Scientist: The target is thioredoxin from Porphyromonas, a small redox protein. The site is its Trp-Cys-Gly-Pro-Cys motif and the neighboring surface, and the binder is an antibody Fv.

Target: MAFEFTDANFDEHLKSGKAMVVDLWAQWCGPCRMVSPMIDEFAKQYDAEQVLIGKMDVDANTEIPTRYGVISIPTILFIKDGEVVERKVGAQPKDKLKEAIDALISK

Starting design: VH: QVQLQETGGGLVQPGASMKLSCKASGFTSIYNAIYWVRQRPGQGLEWVAWISMASGFTDYNDKVKGRATITRDTSSNTAYLQMSSLTSEDTAVYYCARMANYIDYWGQGTTVTVSS VL: DIVLTQTPLTLPVSPGQRATISCRASQSLGDPDLALLQWYQQKPGQPPKLLVYWASNLYSGVPARFSGSGSGTDFTLTIHPVEPEDFATYFCQQDFSLNVTFGGGTKLEIK

Colleague: All structures and binding outcomes here are computed predictions rather than experimental measurements. HC and LC mark the binder's heavy and light chains, each numbered sequentially. At the start, HC Ala33, Trp50, Ser52 and Met99 and LC Leu98 surround target Trp28.

Scientist: The first trial combines HC p.Ala54His in CDR-H2 with LC p.Leu98Gln in CDR-L3. The alanine rests against target Asp59, and the leucine against target Trp28, Cys29, Pro31 and Ile73. What happens?

Colleague: It ranks far worse, so the starting design remains the incumbent, the best so far. No reliable pose emerges. A polar amide may suit that hydrophobic patch poorly, but the histidine could also be responsible.

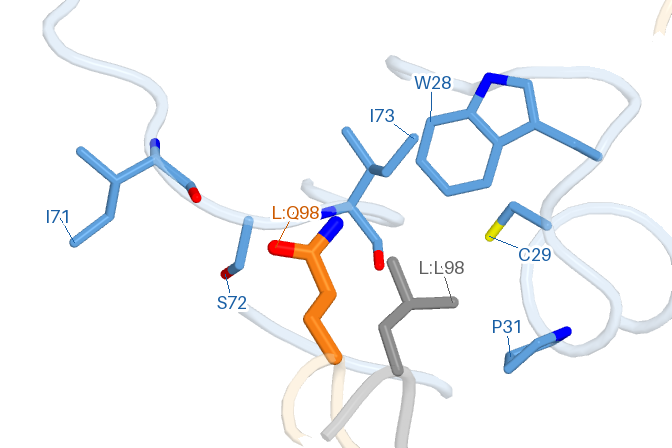
LC p.Leu98Gln near target Trp28, Cys29, Pro31 and Ile73, with the old side chain gray, the new one orange and target residues blue. The close-ups each come from a single predicted structure, whose polar contacts are dashed; the description keeps to bonds found in a majority of the models.

Scientist: What about HC p.Asn32Thr, p.Tyr35Val and p.Ser52Thr with LC p.Leu36Val? HC Asn32 and Tyr35 in CDR-H1 graze target Trp28, while HC Ser52 lies against it and hydrogen-bonds to target Asp59. LC Leu36 in CDR-L1 covers target Gly30, Pro31 and Met34.

Colleague: The calculation strongly disfavors the set and cannot place the binder with confidence. All the new residues branch close to the backbone, which might distort the loops, but no single edit can be blamed.

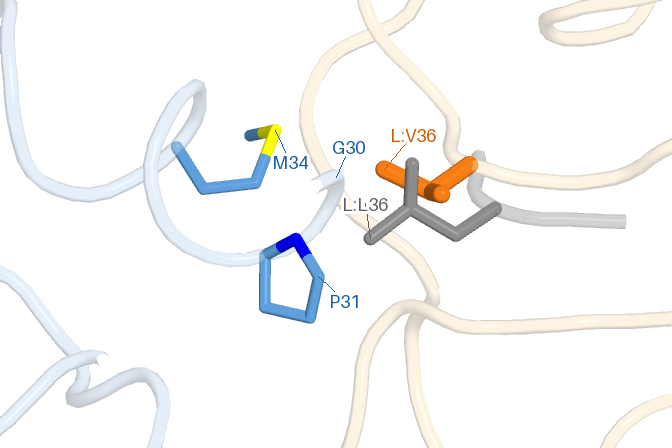
LC p.Leu36Val beside target Gly30, Pro31 and Met34.

Scientist: Next come LC p.Gly30Arg in CDR-L1 and LC p.Asp95Gln in CDR-L3. The glycine only brushes target Met34, and the aspartate target Pro31. How do they fare?

Colleague: They rank far worse, with no dependable pose. Losing glycine's flexibility, or adding positive charge on a face that meets target Arg33, could be the cause.

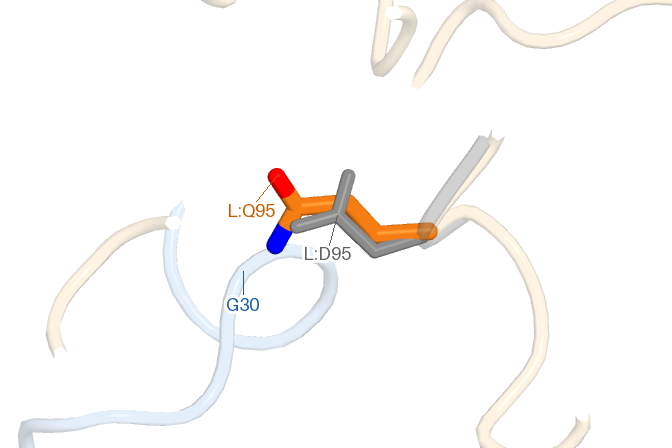
LC p.Asp95Gln near target Gly30, with the variant laid onto the incumbent's pose.

Scientist: And HC p.Asn32Asp with HC p.Phe57His? The asparagine skims target Trp28, and the phenylalanine in CDR-H2 leans on target Val58.

Colleague: This pair is heavily disfavored, and its placement is uncertain. Histidine may be too polar a partner for valine, although the new charge confounds that reading.

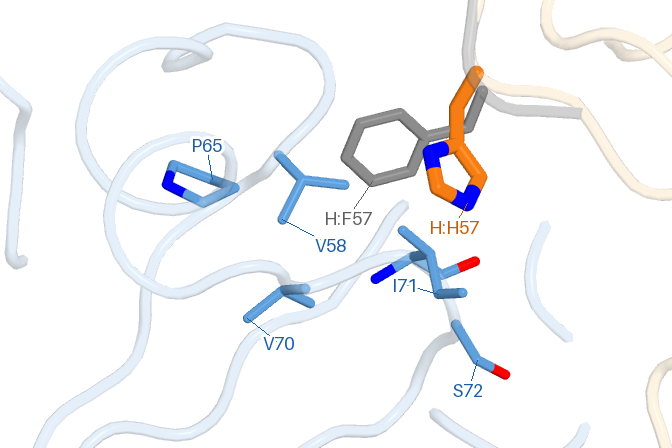
HC p.Phe57His overlaid on the incumbent's pose, near target Val58, Val70 and Ile71.

Scientist: How does HC p.Phe57Lys do alone, replacing the same ring beside target Val58?

Colleague: It ranks far worse, again without a trustworthy pose. Since this edit is isolated, it suggests that the position needs a nonpolar side chain and copes badly with lysine's charge.

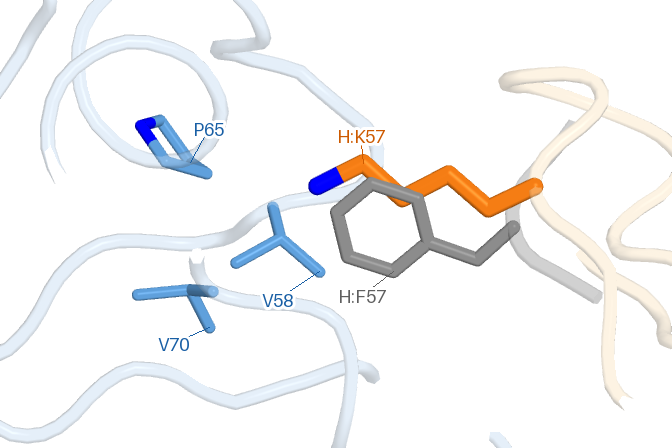
HC p.Phe57Lys overlaid on the incumbent's pose, near target Val58, Pro65 and Val70.

Scientist: Now take HC p.Asn101Leu in CDR-H3 with LC p.Asp95Tyr. The asparagine shares a backbone-to-backbone hydrogen bond with target Trp28, and both touches and hydrogen-bonds to target Arg33. The aspartate hardly reaches target Pro31. What is the result?

Colleague: The pair ranks better and becomes the incumbent. HC Leu101 keeps the backbone bond, gives up the bond to target Arg33, and lies against both that arginine and target Trp28. LC Tyr95 hydrogen-bonds to the backbone of target Trp28 and covers target Cys29, Gly30 and Pro31. Elsewhere, HC Ser55 settles against target Asp59, and HC Met99 leaves target Trp28. Fuller burial of the motif or removal of LC Asp95's charge may help, but the trial doesn't separate the edits.

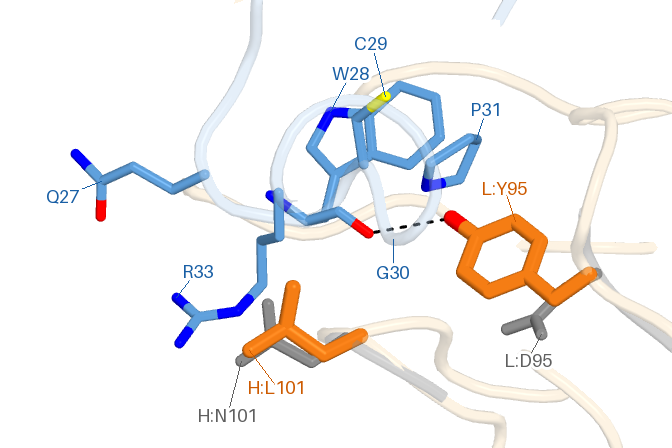
HC p.Asn101Leu and LC p.Asp95Tyr around target Trp28, Cys29, Gly30, Pro31 and Arg33.

Scientist: What of HC p.Tyr31Phe and HC p.Tyr35Trp, both in CDR-H1? The first tyrosine meets target Gln27 and Asp59, and the second just reaches target Trp28.

Colleague: They are strongly disfavored. Neither new ring holds a steady contact. HC Phe57 picks up target Ile73, but HC Leu101 loses its backbone bond to target Trp28 and its contact with target Arg33. Perhaps the bulkier tryptophan shifts the binder, though the missing hydroxyl at HC position 31 could matter too.

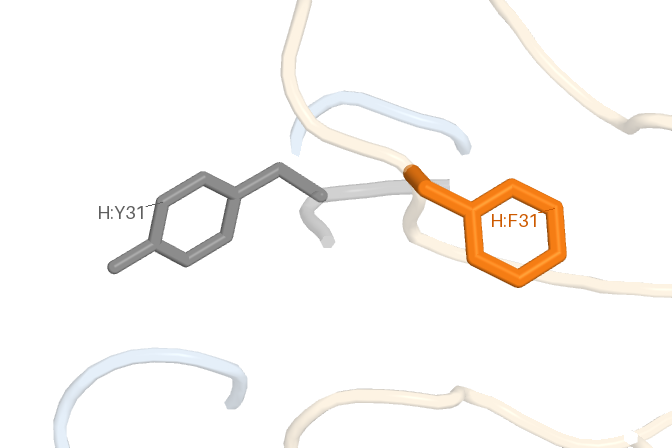
HC p.Tyr31Phe, with the old binder laid onto the new pose and no target residue close enough to draw.

Scientist: LC p.Asp31Asn changes a CDR-L1 residue with no consistent target contact. How does it rank?

Colleague: Better, and the edit is carried forward. The asparagine lightly touches target Met34. HC Phe57 gains target Ser72 and loses target Val58, while HC Ser55 eases away from target Asp59 but keeps its hydrogen bond. These contacts don't clearly explain the gain; a neutral residue may simply be easier to bury at the rim.

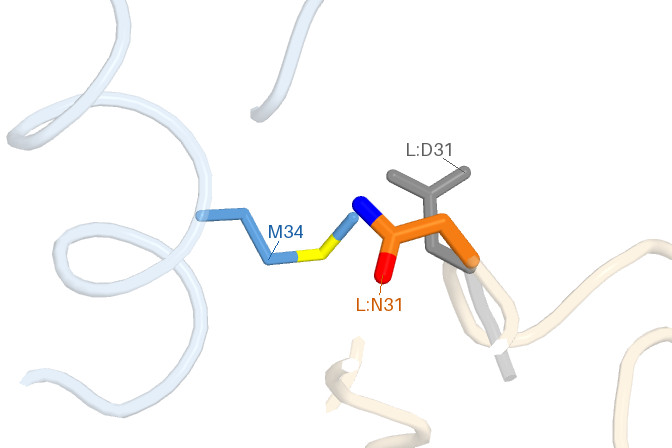
LC p.Asp31Asn beside target Met34.

Scientist: And LC p.Leu98Met? In the incumbent, that leucine sits against target Trp28, Pro31 and Ile73.

Colleague: The calculation disfavors it. Methionine keeps those partners and adds target Cys29, and LC Tyr95 gains a hydrogen bond to the backbone of target Gly30. The contacts therefore don't account for the loss. Leucine's less flexible, branched shape may fit at a lower cost.

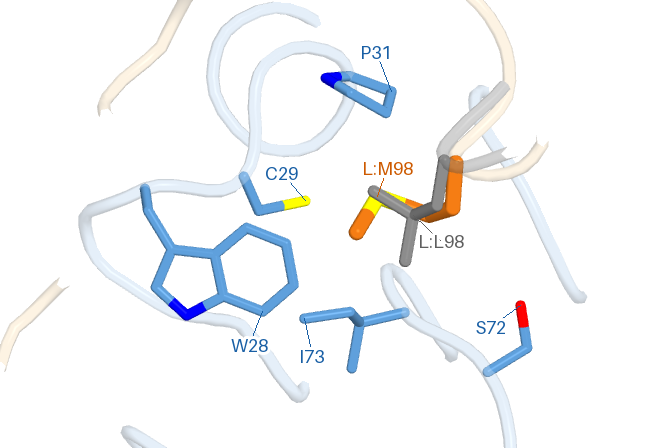
LC p.Leu98Met among target Trp28, Cys29, Pro31 and Ile73.

Scientist: The next trial joins HC p.Asn32Pro, p.Ser55Gly and p.Phe57Leu with LC p.Ala35Gln. The asparagine grazes target Trp28, the serine hydrogen-bonds to target Asp59, and the phenylalanine now spans target Val70, Ile71, Ser72 and Ile73. The alanine, in CDR-L1, has no stable contact. What follows?

Colleague: The set is favored, and all four edits enter the incumbent. HC Leu57 nestles against target Val58, Ile71 and Ile73. HC Pro32 still only grazes target Trp28, and HC Gly55 and LC Gln35 make no lasting contact.

Target Asp59 changes partners. It loses HC Tyr31, which also leaves target Gln27, and its bonds to the serines at HC positions 52 and 55. Instead it touches HC Met53 and hydrogen-bonds to the backbones of HC Met53 and Ala54. Glycine may let the loop cradle the carboxylate while leucine suits the aliphatic patch, but neither edit is isolated.

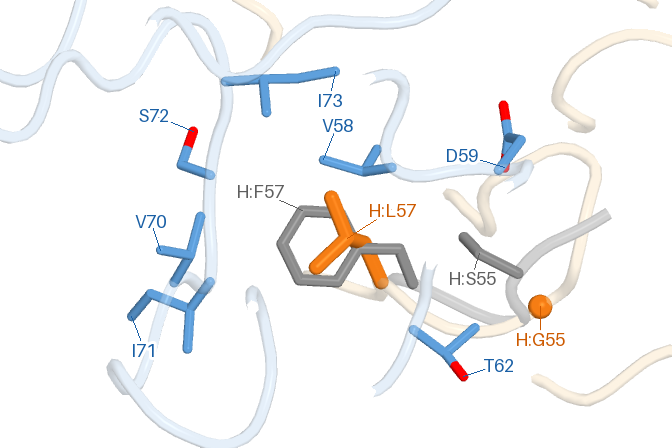
HC p.Phe57Leu and p.Ser55Gly near target Val58, Asp59, Ile71 and Ile73.

Scientist: What does LC p.Tyr95Ala do? The tyrosine bonds to the backbone of target Trp28 and covers target Cys29, Gly30 and Pro31.

Colleague: It ranks about the same, so the incumbent stays. Alanine merely brushes target Pro31, and HC Met99 returns to target Trp28, perhaps compensating. The tyrosine's contacts seem dispensable, so the earlier gain may have come from HC Leu101 or from losing LC Asp95.

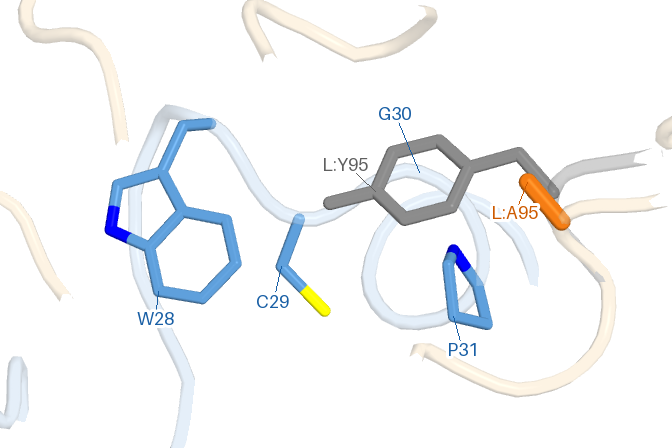
LC p.Tyr95Ala beside target Trp28, Cys29, Gly30 and Pro31.

Scientist: How about LC p.Phe96Trp, where the CDR-L3 phenylalanine touches target Met34 and Ala91?

Colleague: That ranks worse. Tryptophan reaches the same residues, but HC Met53 loses its backbone bond to target Asp59. The larger ring might nudge the whole binder enough to disturb the other chain.

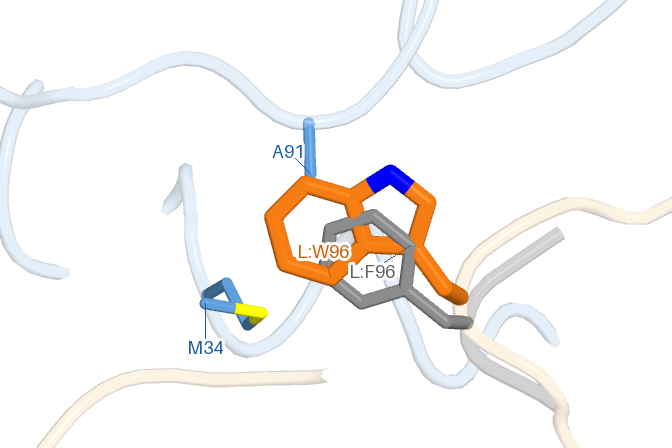
LC p.Phe96Trp beside target Met34 and Ala91.

Scientist: Consider HC p.Leu101Phe with LC p.Trp54Gln, p.Tyr95Leu and p.Leu98Glu. HC Leu101 bonds to the backbone of target Trp28 and touches it and target Arg33, which LC Trp54 in CDR-L2 skims. LC Tyr95 lies along target Trp28 through Pro31, and LC Leu98 meets target Trp28, Pro31 and Ile73. Where does this land?

Colleague: It ranks far worse and yields no credible pose. Burying glutamate in a hydrophobic patch is a plausible cause, consistent with the earlier glutamine trial, but both came with other edits.

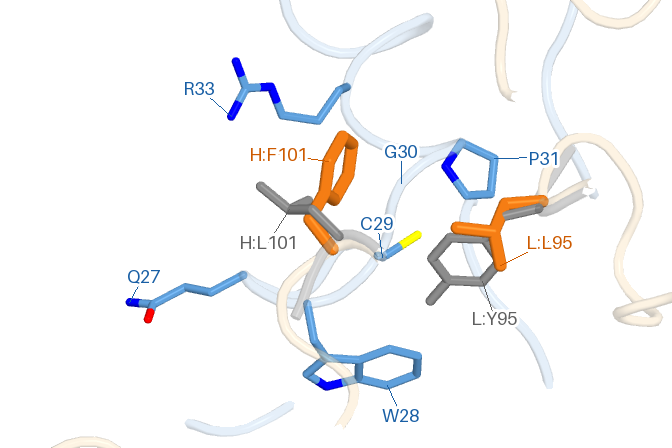
HC p.Leu101Phe and LC p.Tyr95Leu overlaid on the incumbent's pose, near target Trp28, Pro31 and Arg33.

Scientist: And LC p.Tyr95Trp alone, replacing the ring that runs along target Trp28 through Pro31?

Colleague: The calculation disfavors it by a wide margin. Tryptophan covers that stretch but lacks the hydrogen bond. HC Met99 regains target Trp28, and target Asp59 trades HC Met53 and the backbone bond from HC Ala54 for bonds to HC Ser52 and the HC Gly55 backbone. Since alanine is tolerated without tyrosine's hydrogen bond, excess bulk is the likelier problem.

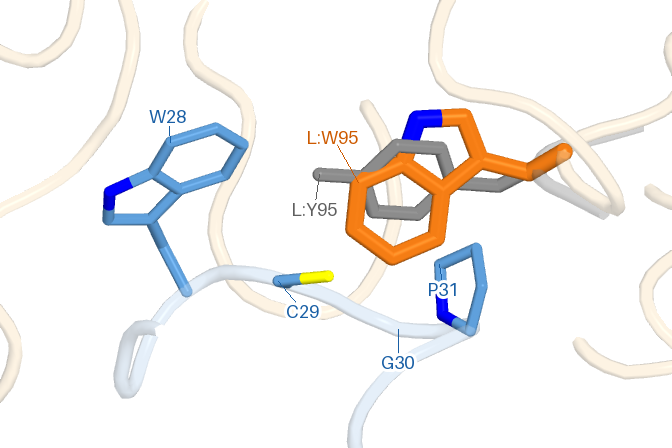
LC p.Tyr95Trp beside target Trp28, Cys29, Gly30 and Pro31.

Scientist: What happens with HC p.Pro32Phe and HC p.Ser52Asn? The proline has only a glancing contact with target Trp28, while the serine sits against it.

Colleague: Together they rank worse. The phenylalanine remains peripheral, while the asparagine rests on target Trp28 and hydrogen-bonds to it and to target Asp59. HC Tyr31 reaches target Asp59, and LC Trp54 settles on target Arg33. However, target Asp59 loses its contact with HC Met53 and its bonds to the HC Met53 and Ala54 backbones. The new bonds may be a poor substitute, though either edit could be responsible.

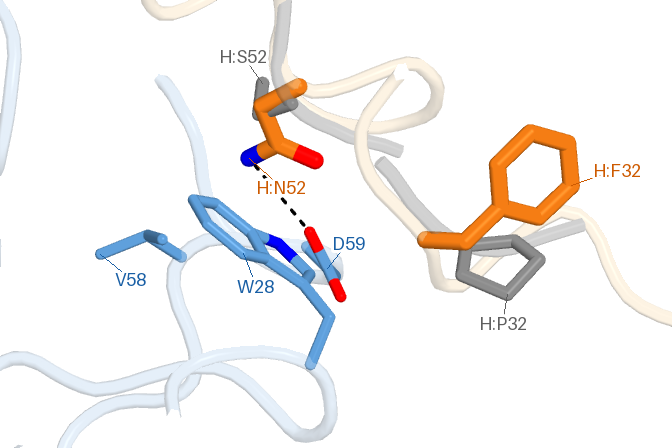
HC p.Ser52Asn and p.Pro32Phe near target Trp28, Val58 and Asp59.

Scientist: LC p.Tyr95Phe removes the hydroxyl from the residue that bonds to the backbone of target Trp28 and covers target Cys29 through Pro31. How does it compare?

Colleague: The ranking is essentially unchanged, and tyrosine stays. Phenylalanine lies along target Trp28 through Pro31 without the hydrogen bond, which again suggests that the bond adds little.

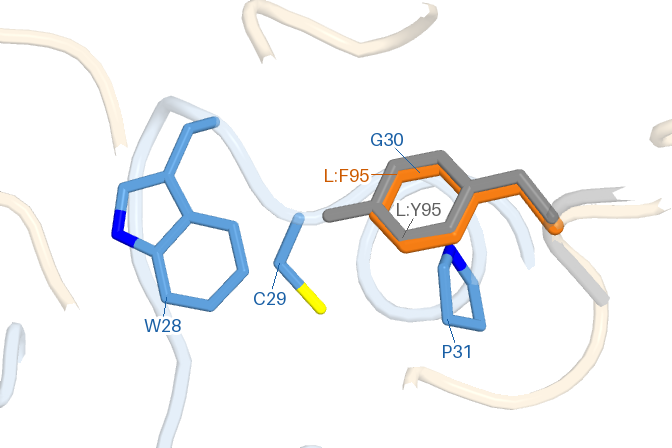
LC p.Tyr95Phe beside target Trp28, Cys29, Gly30 and Pro31.

Scientist: Which design is best overall?

Colleague: The one carrying HC p.Asn32Pro, p.Ser55Gly, p.Phe57Leu and p.Asn101Leu with LC p.Asp31Asn, p.Ala35Gln and p.Asp95Tyr. It ranks far better than the start, and its interface is predicted with confidence.

Final design: VH: QVQLQETGGGLVQPGASMKLSCKASGFTSIYPAIYWVRQRPGQGLEWVAWISMAGGLTDYNDKVKGRATITRDTSSNTAYLQMSSLTSEDTAVYYCARMALYIDYWGQGTTVTVSS VL: DIVLTQTPLTLPVSPGQRATISCRASQSLGNPDLQLLQWYQQKPGQPPKLLVYWASNLYSGVPARFSGSGSGTDFTLTIHPVEPEDFATYFCQQYFSLNVTFGGGTKLEIK

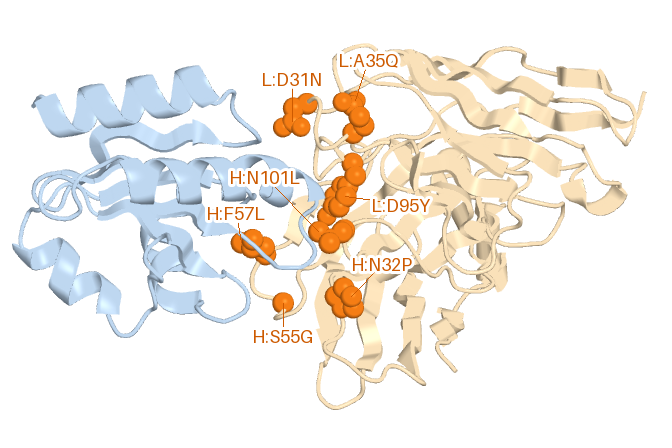
The whole final complex, with the target pale blue, the binder pale orange and side chains that differ from the start as orange spheres.

Scientist: So what does this target want from a binder?

Colleague: The predictions favor a snug, largely nonpolar enclosure for target Trp28, built from HC Ala33, Trp50, Ser52 and Leu101 and LC Leu98, with a backbone hydrogen bond from HC Leu101. LC Leu34, Leu36 and Phe96 cover the neighboring helix around target Met34, where neutral LC Asn31 is preferred to aspartate.

At HC position 57, they favor a hydrophobic residue, such as leucine facing target Val58, Ile71 and Ile73. Target Asp59 appears best served by the HC Met53 and Ala54 backbones, since the variants seen to lose either bond rank worse. LC position 95 accepts alanine, phenylalanine or tyrosine about equally.

The calculations argue against tryptophan at LC positions 95 and 96, lysine at HC position 57 and methionine at LC position 98. Polar or charged residues at that last position also look risky, though the evidence comes only from combined edits. Here, larger side chains and extra contacts do not by themselves improve predicted binding.